# An antibody Fv against a plasmid stabilization protein

The binder covers a helical surface of a plasmid stabilization protein from Devosiaceae, where hydrophobic side chains lie among charged and polar ones. All structures and binding changes here are computed predictions, not observations.

Target sequence: MRSVRWSNRADKSLASIFLYLARRNPEAAHAVTHRIVEAGDALGQHSTGRPGRLPHTYVKSLTDISYILSYRIEGRGAAETIVILDVLHSRRGRLPG

Starting design: VH: QVQLVQSGAEVKKPGSSVKVSCKASGGTSSRYTISWVRQAPGQGLEWMGWIITRYNLMNYAQKFQGRVIITADESSNTAYMELNSLKSEDTAVYYCAKNTWRRGKDSFGFEVSDEPIWGQGTMVTVSS VL: DIVLTQTPLSLPVSLGDQASISCRSSQSLKYKYGINVLHWYLQKPGQSPKLLIYKASNRASGVPDRFSGSGSGTDFTLKISRVEAEDLGVYFCSQDLPGLPMTFGAGTKLELK

Modelled complex:
Amino acid sequence: MRSVRWSNRADKSLASIFLYLARRNPEAAHAVTHRIVEAGDALGQHSTGRPGRLPHTYVKSLTDISYILSYRIEGRGAAETIVILDVLHSRRGRLPG
Amino acid sequence: QVQLVQSGAEVKKPGSSVKVSCKASGGTSSRYTISWVRQAPGQGLEWMGWIITRYNLMNYAQKFQGRVIITADESSNTAYMELNSLKSEDTAVYYCAKNTWRRGKDSFGFEVSDEPIWGQGTMVTVSS
Amino acid sequence: DIVLTQTPLSLPVSLGDQASISCRSSQSLKYKYGINVLHWYLQKPGQSPKLLIYKASNRASGVPDRFSGSGSGTDFTLKISRVEAEDLGVYFCSQDLPGLPMTFGAGTKLELK
Repeated sequence: MRSVRWSNRADKSLASIFLYLARRNPEAAHAVTHRIVEAGDALGQHSTGRPGRLPHTYVKSLTDISYILSYRIEGRGAAETIVILDVLHSRRGRLPG
Repeated sequence: QVQLVQSGAEVKKPGSSVKVSCKASGGTSSRYTISWVRQAPGQGLEWMGWIITRYNLMNYAQKFQGRVIITADESSNTAYMELNSLKSEDTAVYYCAKNTWRRGKDSFGFEVSDEPIWGQGTMVTVSS
Repeated sequence: DIVLTQTPLSLPVSLGDQASISCRSSQSLKYKYGINVLHWYLQKPGQSPKLLIYKASNRASGVPDRFSGSGSGTDFTLKISRVEAEDLGVYFCSQDLPGLPMTFGAGTKLELK
């Protein structure tokens, strides 16, 4: 099982998602952000995303909630780490805030 | 313990701008949220906006949208509020305050921290 | 924006009286783990607001135990068990829910009869 690290950019995006949703529906804010974090952490067990545009980058689509995880794999062998690079909304692209 | 120290009083002419600083000391959490709040003489408190200093992620009150710019410099632990196109109605004491909430240790929410903390206030007088 | 409605707006008292101030919110102020993100302040003439009670019921550092806060959801109360001269001024509630505009009650002036 590889460790999963959330970049500062991904952390900012997740905060923006929570703040955007919380104004409209606090229950949805918790549910959606929990689902995103769970999906990101699960990549440590199995990297199920498709190849991204840049080498060693990948994209995982969460079609049920319309979010996309961008990530890369760093390191080698037992020291491999999943690094979550960003979280994007599939219709809006770059998140508000 | 965090302490907020604001820049000194200013006298401004209508149409000009003011930039008030708010330096945080005693704490080093880069995930704190700073609000700017003002109080005109004899009036209540009016929220202007907040910023999460680590991300430069801000939200402005609709009344001030387009006139206010809130920024932060993480390296100096200082937040700034700039108010443009000043009018006599902008004469007020301007406060920075640490909000009770910040980005939590988990990655999906915000936590409500201990007590809020306020700066000493900065008097801005707009007169011709 | 969340509206905070304070009653009364003016509260004349004699020293030693009990005082009670109400703050009603247009929406629940309850956040996760049951925390109510409502605060009480005292502002004396010519001074900055001073925190008395945070998160509905917690006394701030250095605040005497004659001050107490209670309430949950939309209805909150500040009580002063025995008013002293140093307690005179304007009291107001404030909400600070994560991600929302901070809002304030209009204030209650505690003054001598």

Numbering is sequential along each chain, not by an antibody scheme. Binder residues carry VH or VL; all others belong to the target. Each candidate is built from and compared with the reference, the best design so far.

## The heavy-chain aromatics

Problem: Which binds more tightly, VH p.Tyr55Pro or the starting reference?

Solution: The reference, by a wide predicted margin. VH Tyr55, in CDR-H2, hydrogen-bonds to Asp11, makes a backbone hydrogen bond with Lys12, and rests against both and Ala15. The proline candidate has no reliable pose. Losing the aromatic ring and hydroxyl, or constraining the backbone, could be responsible.

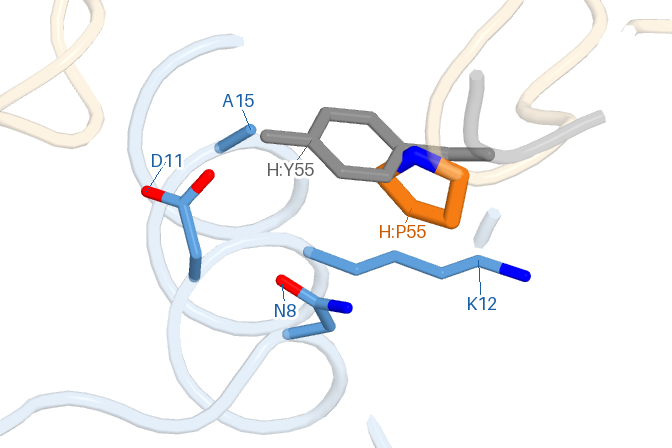
VH p.Tyr55Pro overlaid on the reference pose near Asp11, Lys12 and Ala15, with the old side chain gray, the new orange and target residues blue. Only one of the repeated predictions is pictured each time, with dashes for its possible hydrogen bonds; the text goes by what most predictions agree on, which may be fewer bonds.

Problem: How does VH p.Phe110Gln bind compared with the reference?

Solution: Far more weakly, the model predicts. VH Phe110, in CDR-H3, lies against Ala15, Phe18 and Leu19. With glutamine the binder cannot be placed confidently, suggesting that an amide suits this hydrophobic patch poorly.

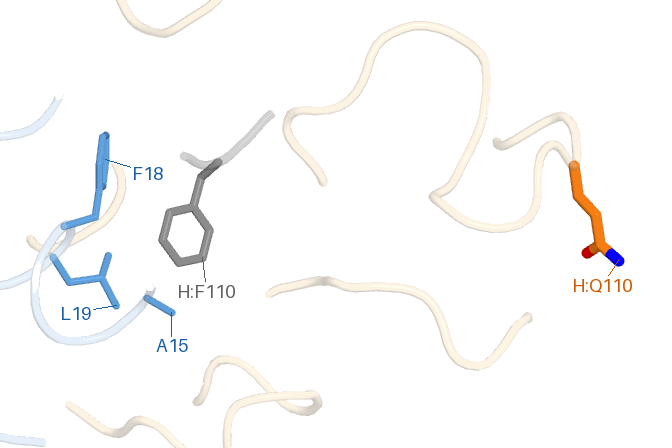
VH p.Phe110Gln overlaid near Ala15, Phe18 and Leu19.

Problem: If we swap in VH p.Phe108Lys, does the binder hold on differently?

Solution: Yes, its predicted hold drops sharply. VH Phe108, also in CDR-H3, contacts Val37, whereas the lysine candidate finds no dependable pose. A charge beside that nonpolar side chain may be costly.

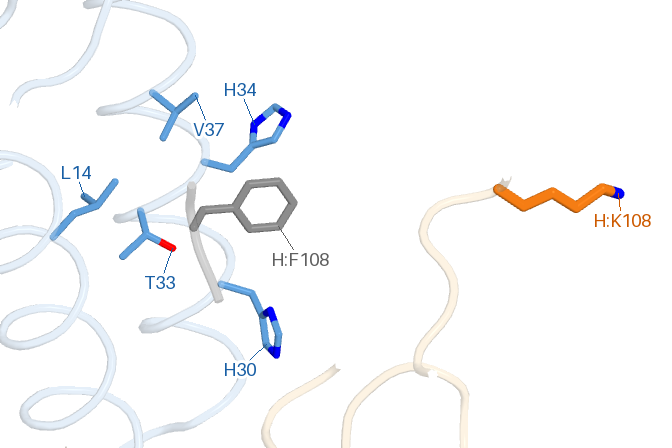
VH p.Phe108Lys overlaid near Thr33, His34 and Val37.

Problem: Is VH p.Lys105Pro/p.Phe108Gly positive, negative or null for affinity?

Solution: Positive, by prediction, and both changes enter the reference. VH position 105, in CDR-H3, has no lasting target contact before or after. VH Gly108 gives up the ring's packing and only grazes His30, Thr33, His34 and Val37, while VL Tyr31 gains contact with Pro26. Less bulk or a reshaped loop may improve the fit, but neither change can be credited alone.

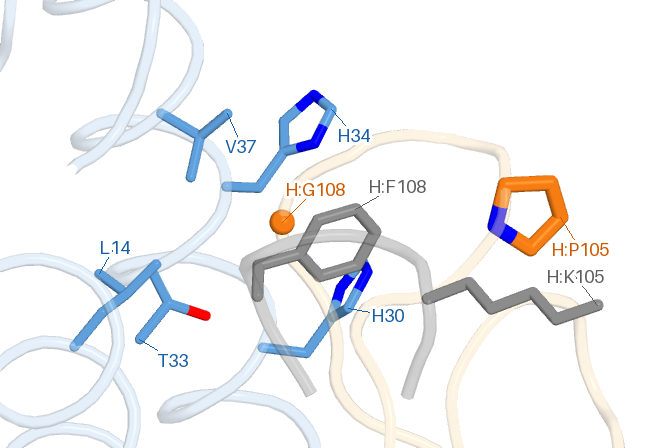
VH p.Lys105Pro/p.Phe108Gly, shown with His30, Thr33, His34 and Val37.

## Around target Phe18 and Leu19

Problem: Can I order VH p.Phe110Leu without worrying about losing binding?

Solution: No, predicted binding falls steeply. VH Phe110 now spans Leu14, Ala15 and Phe18, but leucine reaches only Phe18. Packing elsewhere against Lys12, Arg23 and Pro26 is also lost. Hydrophobicity alone seems insufficient without the ring's breadth.

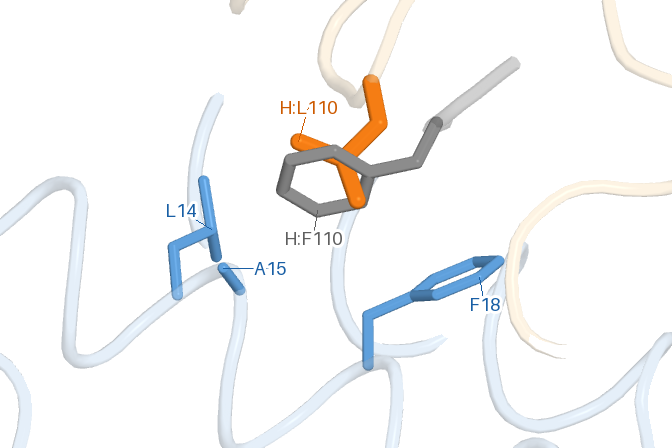
VH p.Phe110Leu beside Leu14, Ala15 and Phe18.

Problem: Could VH p.Gly108Asp/VL p.Pro98Asp weaken the interaction?

Solution: Yes, severely, according to the model. VH Gly108 skims the surface around Thr33, and VL Pro98, in CDR-L3, sits against Phe18. The candidate has no trustworthy pose. Either carboxylate could be unwelcome near nonpolar surface, and their effects cannot be separated.

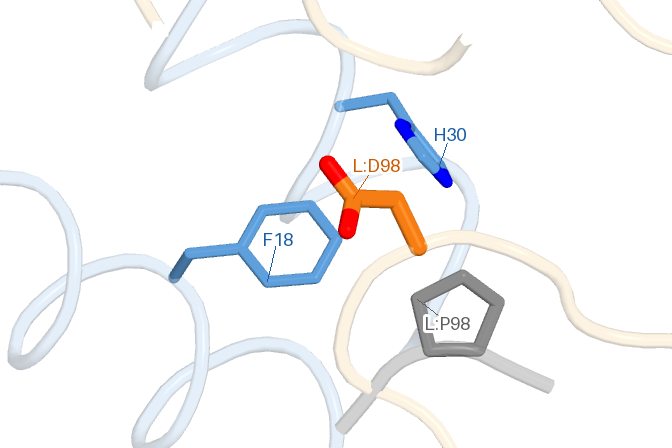
VL p.Pro98Asp beside Phe18 and His30.

Problem: Which binds more tightly, VL p.Tyr31Asn or the reference?

Solution: The reference is predicted to. VL Tyr31, in CDR-L1, covers Phe18, Pro26 and His30, while asparagine keeps no stable contact, probably because it is too small. VL Leu100 also leaves Arg23, although VH Arg103 gains Trp6.

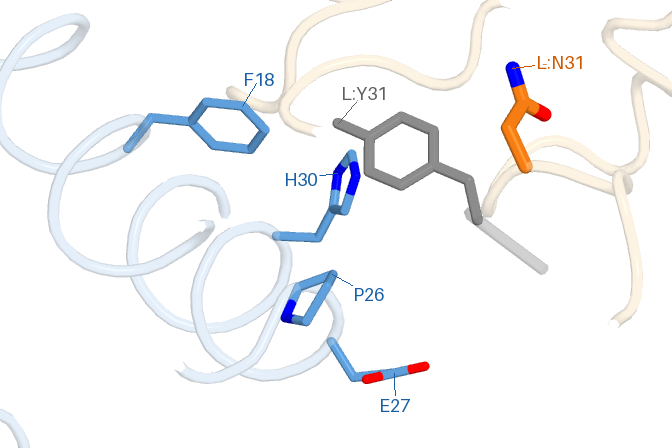
VL p.Tyr31Asn near Phe18, Pro26 and His30.

Problem: How does VH p.Trp50Val bind relative to the reference?

Solution: More weakly, as modelled. VH Trp50, in CDR-H2, leans on Leu19, and valine loses that contact. It is hydrophobic but apparently lacks the reach.

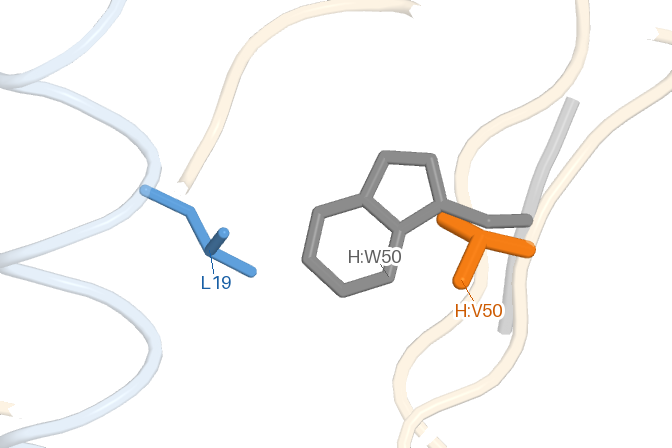
VH p.Trp50Val near Leu19.

Problem: Does swapping in VH p.Phe110Asn alter the binder's hold?

Solution: Yes, a large loss is predicted. The ring lies over Leu14, Ala15 and Phe18, whereas asparagine yields no reliable pose. As with glutamine, a polar amide seems a poor substitute.

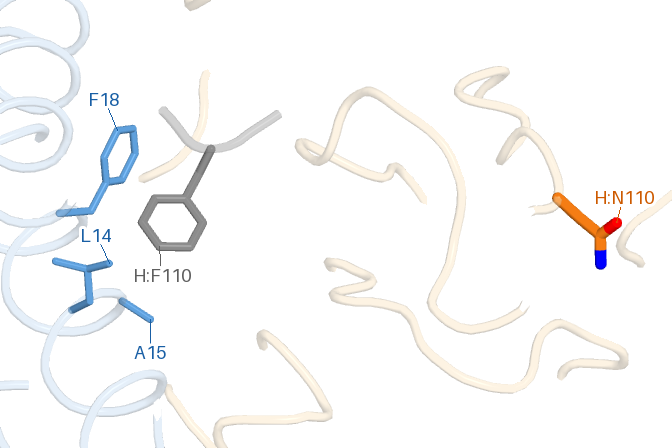
VH p.Phe110Asn overlaid near Leu14, Ala15 and Phe18.

## CDR-H3 and neighboring loops

Problem: How does VH p.Arg31Tyr/p.Gly108Ala rate for affinity: positive, negative or null?

Solution: About null, by prediction, so the reference stays. VH Arg31, in CDR-H1, forms a salt bridge with Asp11, while tyrosine finds no steady partner. VH Ala108 adds a backbone hydrogen bond with Thr33. Elsewhere, packing is gained at Leu19 and Gly97, and VL Tyr31 loses His30. Gains and losses may cancel, or each may matter little.

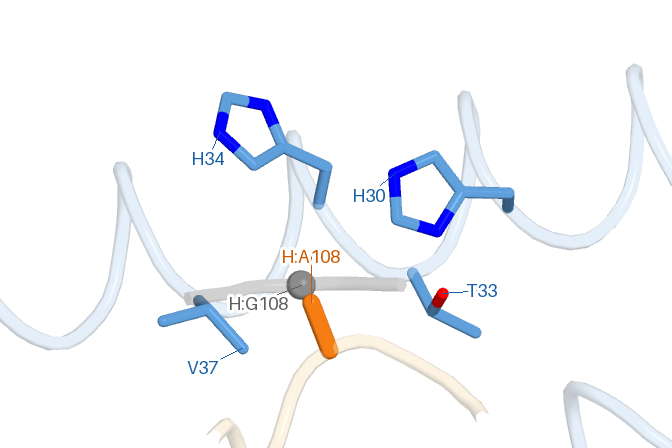
VH p.Gly108Ala near His30, Thr33, His34 and Val37.

Problem: Can I order VH p.Asp106Gly without sacrificing binding?

Solution: Yes, binding is predicted to improve, and this becomes the reference. In CDR-H3, the aspartate merely brushes His34 and the glycine brushes Val37. VH Phe110 regains Leu19, while VH Arg31 loses its salt bridge with Asp11. These contacts do not clearly explain the gain; removing a charge or freeing the backbone may help the loop settle.

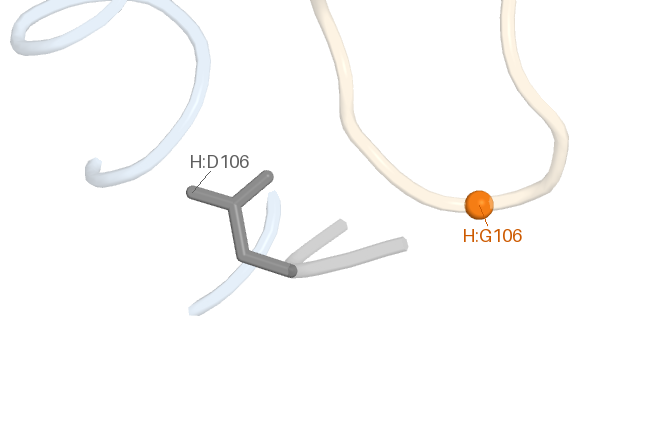
VH p.Asp106Gly, with the old binder laid onto the new pose and no target residue close enough to draw.

Problem: Could VH p.Asn99Lys/p.Gly108Phe weaken the interaction?

Solution: Yes, the model expects it to. Neither residue at VH position 99, in CDR-H3, steadily touches the target. VH Phe108 contacts His34 and Val37 but forfeits the backbone hydrogen bond that glycine now makes with Thr33. VH Arg103 loses its bond to the Asp11 backbone, though CDR-H2 gains contacts with Asn8 and Ala15. The ring may hold the loop away, but the lysine could also be responsible.

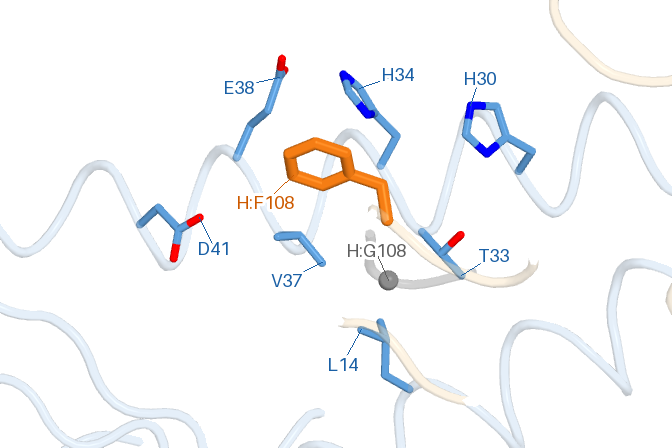
VH p.Gly108Phe near Thr33, His34 and Val37.

Problem: Which binds more tightly, VH p.Phe110Tyr/VL p.Leu97Arg or the reference?

Solution: The reference, in the prediction. VH Tyr110 keeps Ala15 and Phe18 and hydrogen-bonds to the Ala15 backbone, but loses Leu19. In CDR-L3, VL Leu97 grazes Pro26, and arginine grazes Glu27 too. Despite new packing elsewhere on Ala15 and Phe18, VH Ile52 leaves Leu19, and VH Arg54 and VH Tyr55 lose their polar bonds to Asp11. The added hydroxyl may shift the fit, though its effect is not isolated.

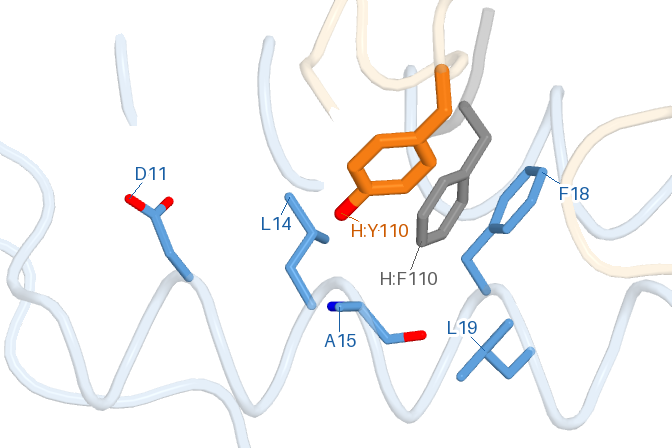
VH p.Phe110Tyr near Asp11, Ala15, Phe18 and Leu19.

## CDR-L1 and CDR-H2

Problem: How does VL p.Tyr31Leu bind compared with the reference?

Solution: Much more weakly, as computed. Tyrosine spans Phe18, Pro26, Glu27 and His30; leucine retains only His30. VH contacts rearrange too: CDR-H2 loses its polar bonds to Asp11 and some Leu19 packing, while other loops gain contacts with Trp6, Asp11 and Leu14. Together with the asparagine result, this suggests that the position needs a broad ring.

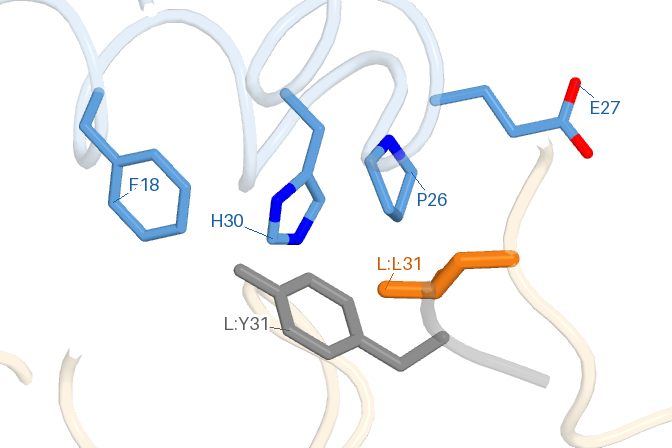
VL p.Tyr31Leu near Phe18, Pro26, Glu27 and His30.

Problem: If we swap in VH p.Leu57Ile/VL p.Lys32Ser, does the hold change?

Solution: Yes, the predicted hold improves, and both changes are kept. VH Ile57, in CDR-H2, contacts Lys12 and Leu19 just as leucine does. VL Ser32, in CDR-L1, keeps lysine's packing against His30 and adds a hydrogen bond to it. His30 also gains a hydrogen bond with VH Glu111 and packing from VL Tyr33, while VH Arg103 loses its bond to the Asp11 backbone. The small serine may let partners gather around His30, but neither change is tested alone.

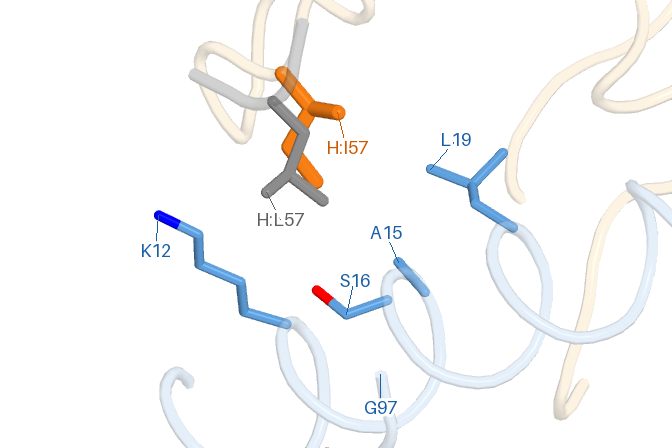
VH p.Leu57Ile near Lys12, Ala15 and Leu19.

## The whole interface

This last candidate is the best overall and is predicted to bind far better than the start. It carries VH p.Leu57Ile/p.Lys105Pro/p.Asp106Gly/p.Phe108Gly and VL p.Lys32Ser.

Final design: VH: QVQLVQSGAEVKKPGSSVKVSCKASGGTSSRYTISWVRQAPGQGLEWMGWIITRYNIMNYAQKFQGRVIITADESSNTAYMELNSLKSEDTAVYYCAKNTWRRGPGSGGFEVSDEPIWGQGTMVTVSS VL: DIVLTQTPLSLPVSLGDQASISCRSSQSLKYSYGINVLHWYLQKPGQSPKLLIYKASNRASGVPDRFSGSGSGTDFTLKISRVEAEDLGVYFCSQDLPGLPMTFGAGTKLELK

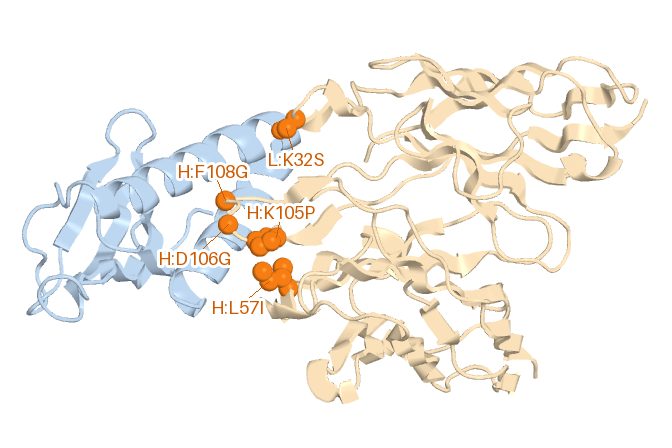
The final complex, with the target pale blue, the binder pale orange and side chains that differ from the start as orange spheres.

The predictions favor four aromatic anchors: VH Phe110 on Ala15, Phe18 and Leu19; VH Trp50 on Leu19; VH Tyr55 at Asp11 and Lys12; and VL Tyr31 across Phe18, Pro26, Glu27 and His30. Around them, the best model pairs Asp11 with VH Arg54 and VH Arg103, gives His30 hydrogen-bond partners in VL Ser32 and VH Glu111, and keeps nonpolar residues at VH position 57 and VL position 98.

In CDR-H3, they favor glycine at VH position 106 and, judging only from paired changes, a small residue at VH position 108, whose backbone meets Thr33. They argue against charge at VH position 108 and against replacing the aromatic anchors with smaller side chains, whether polar or aliphatic.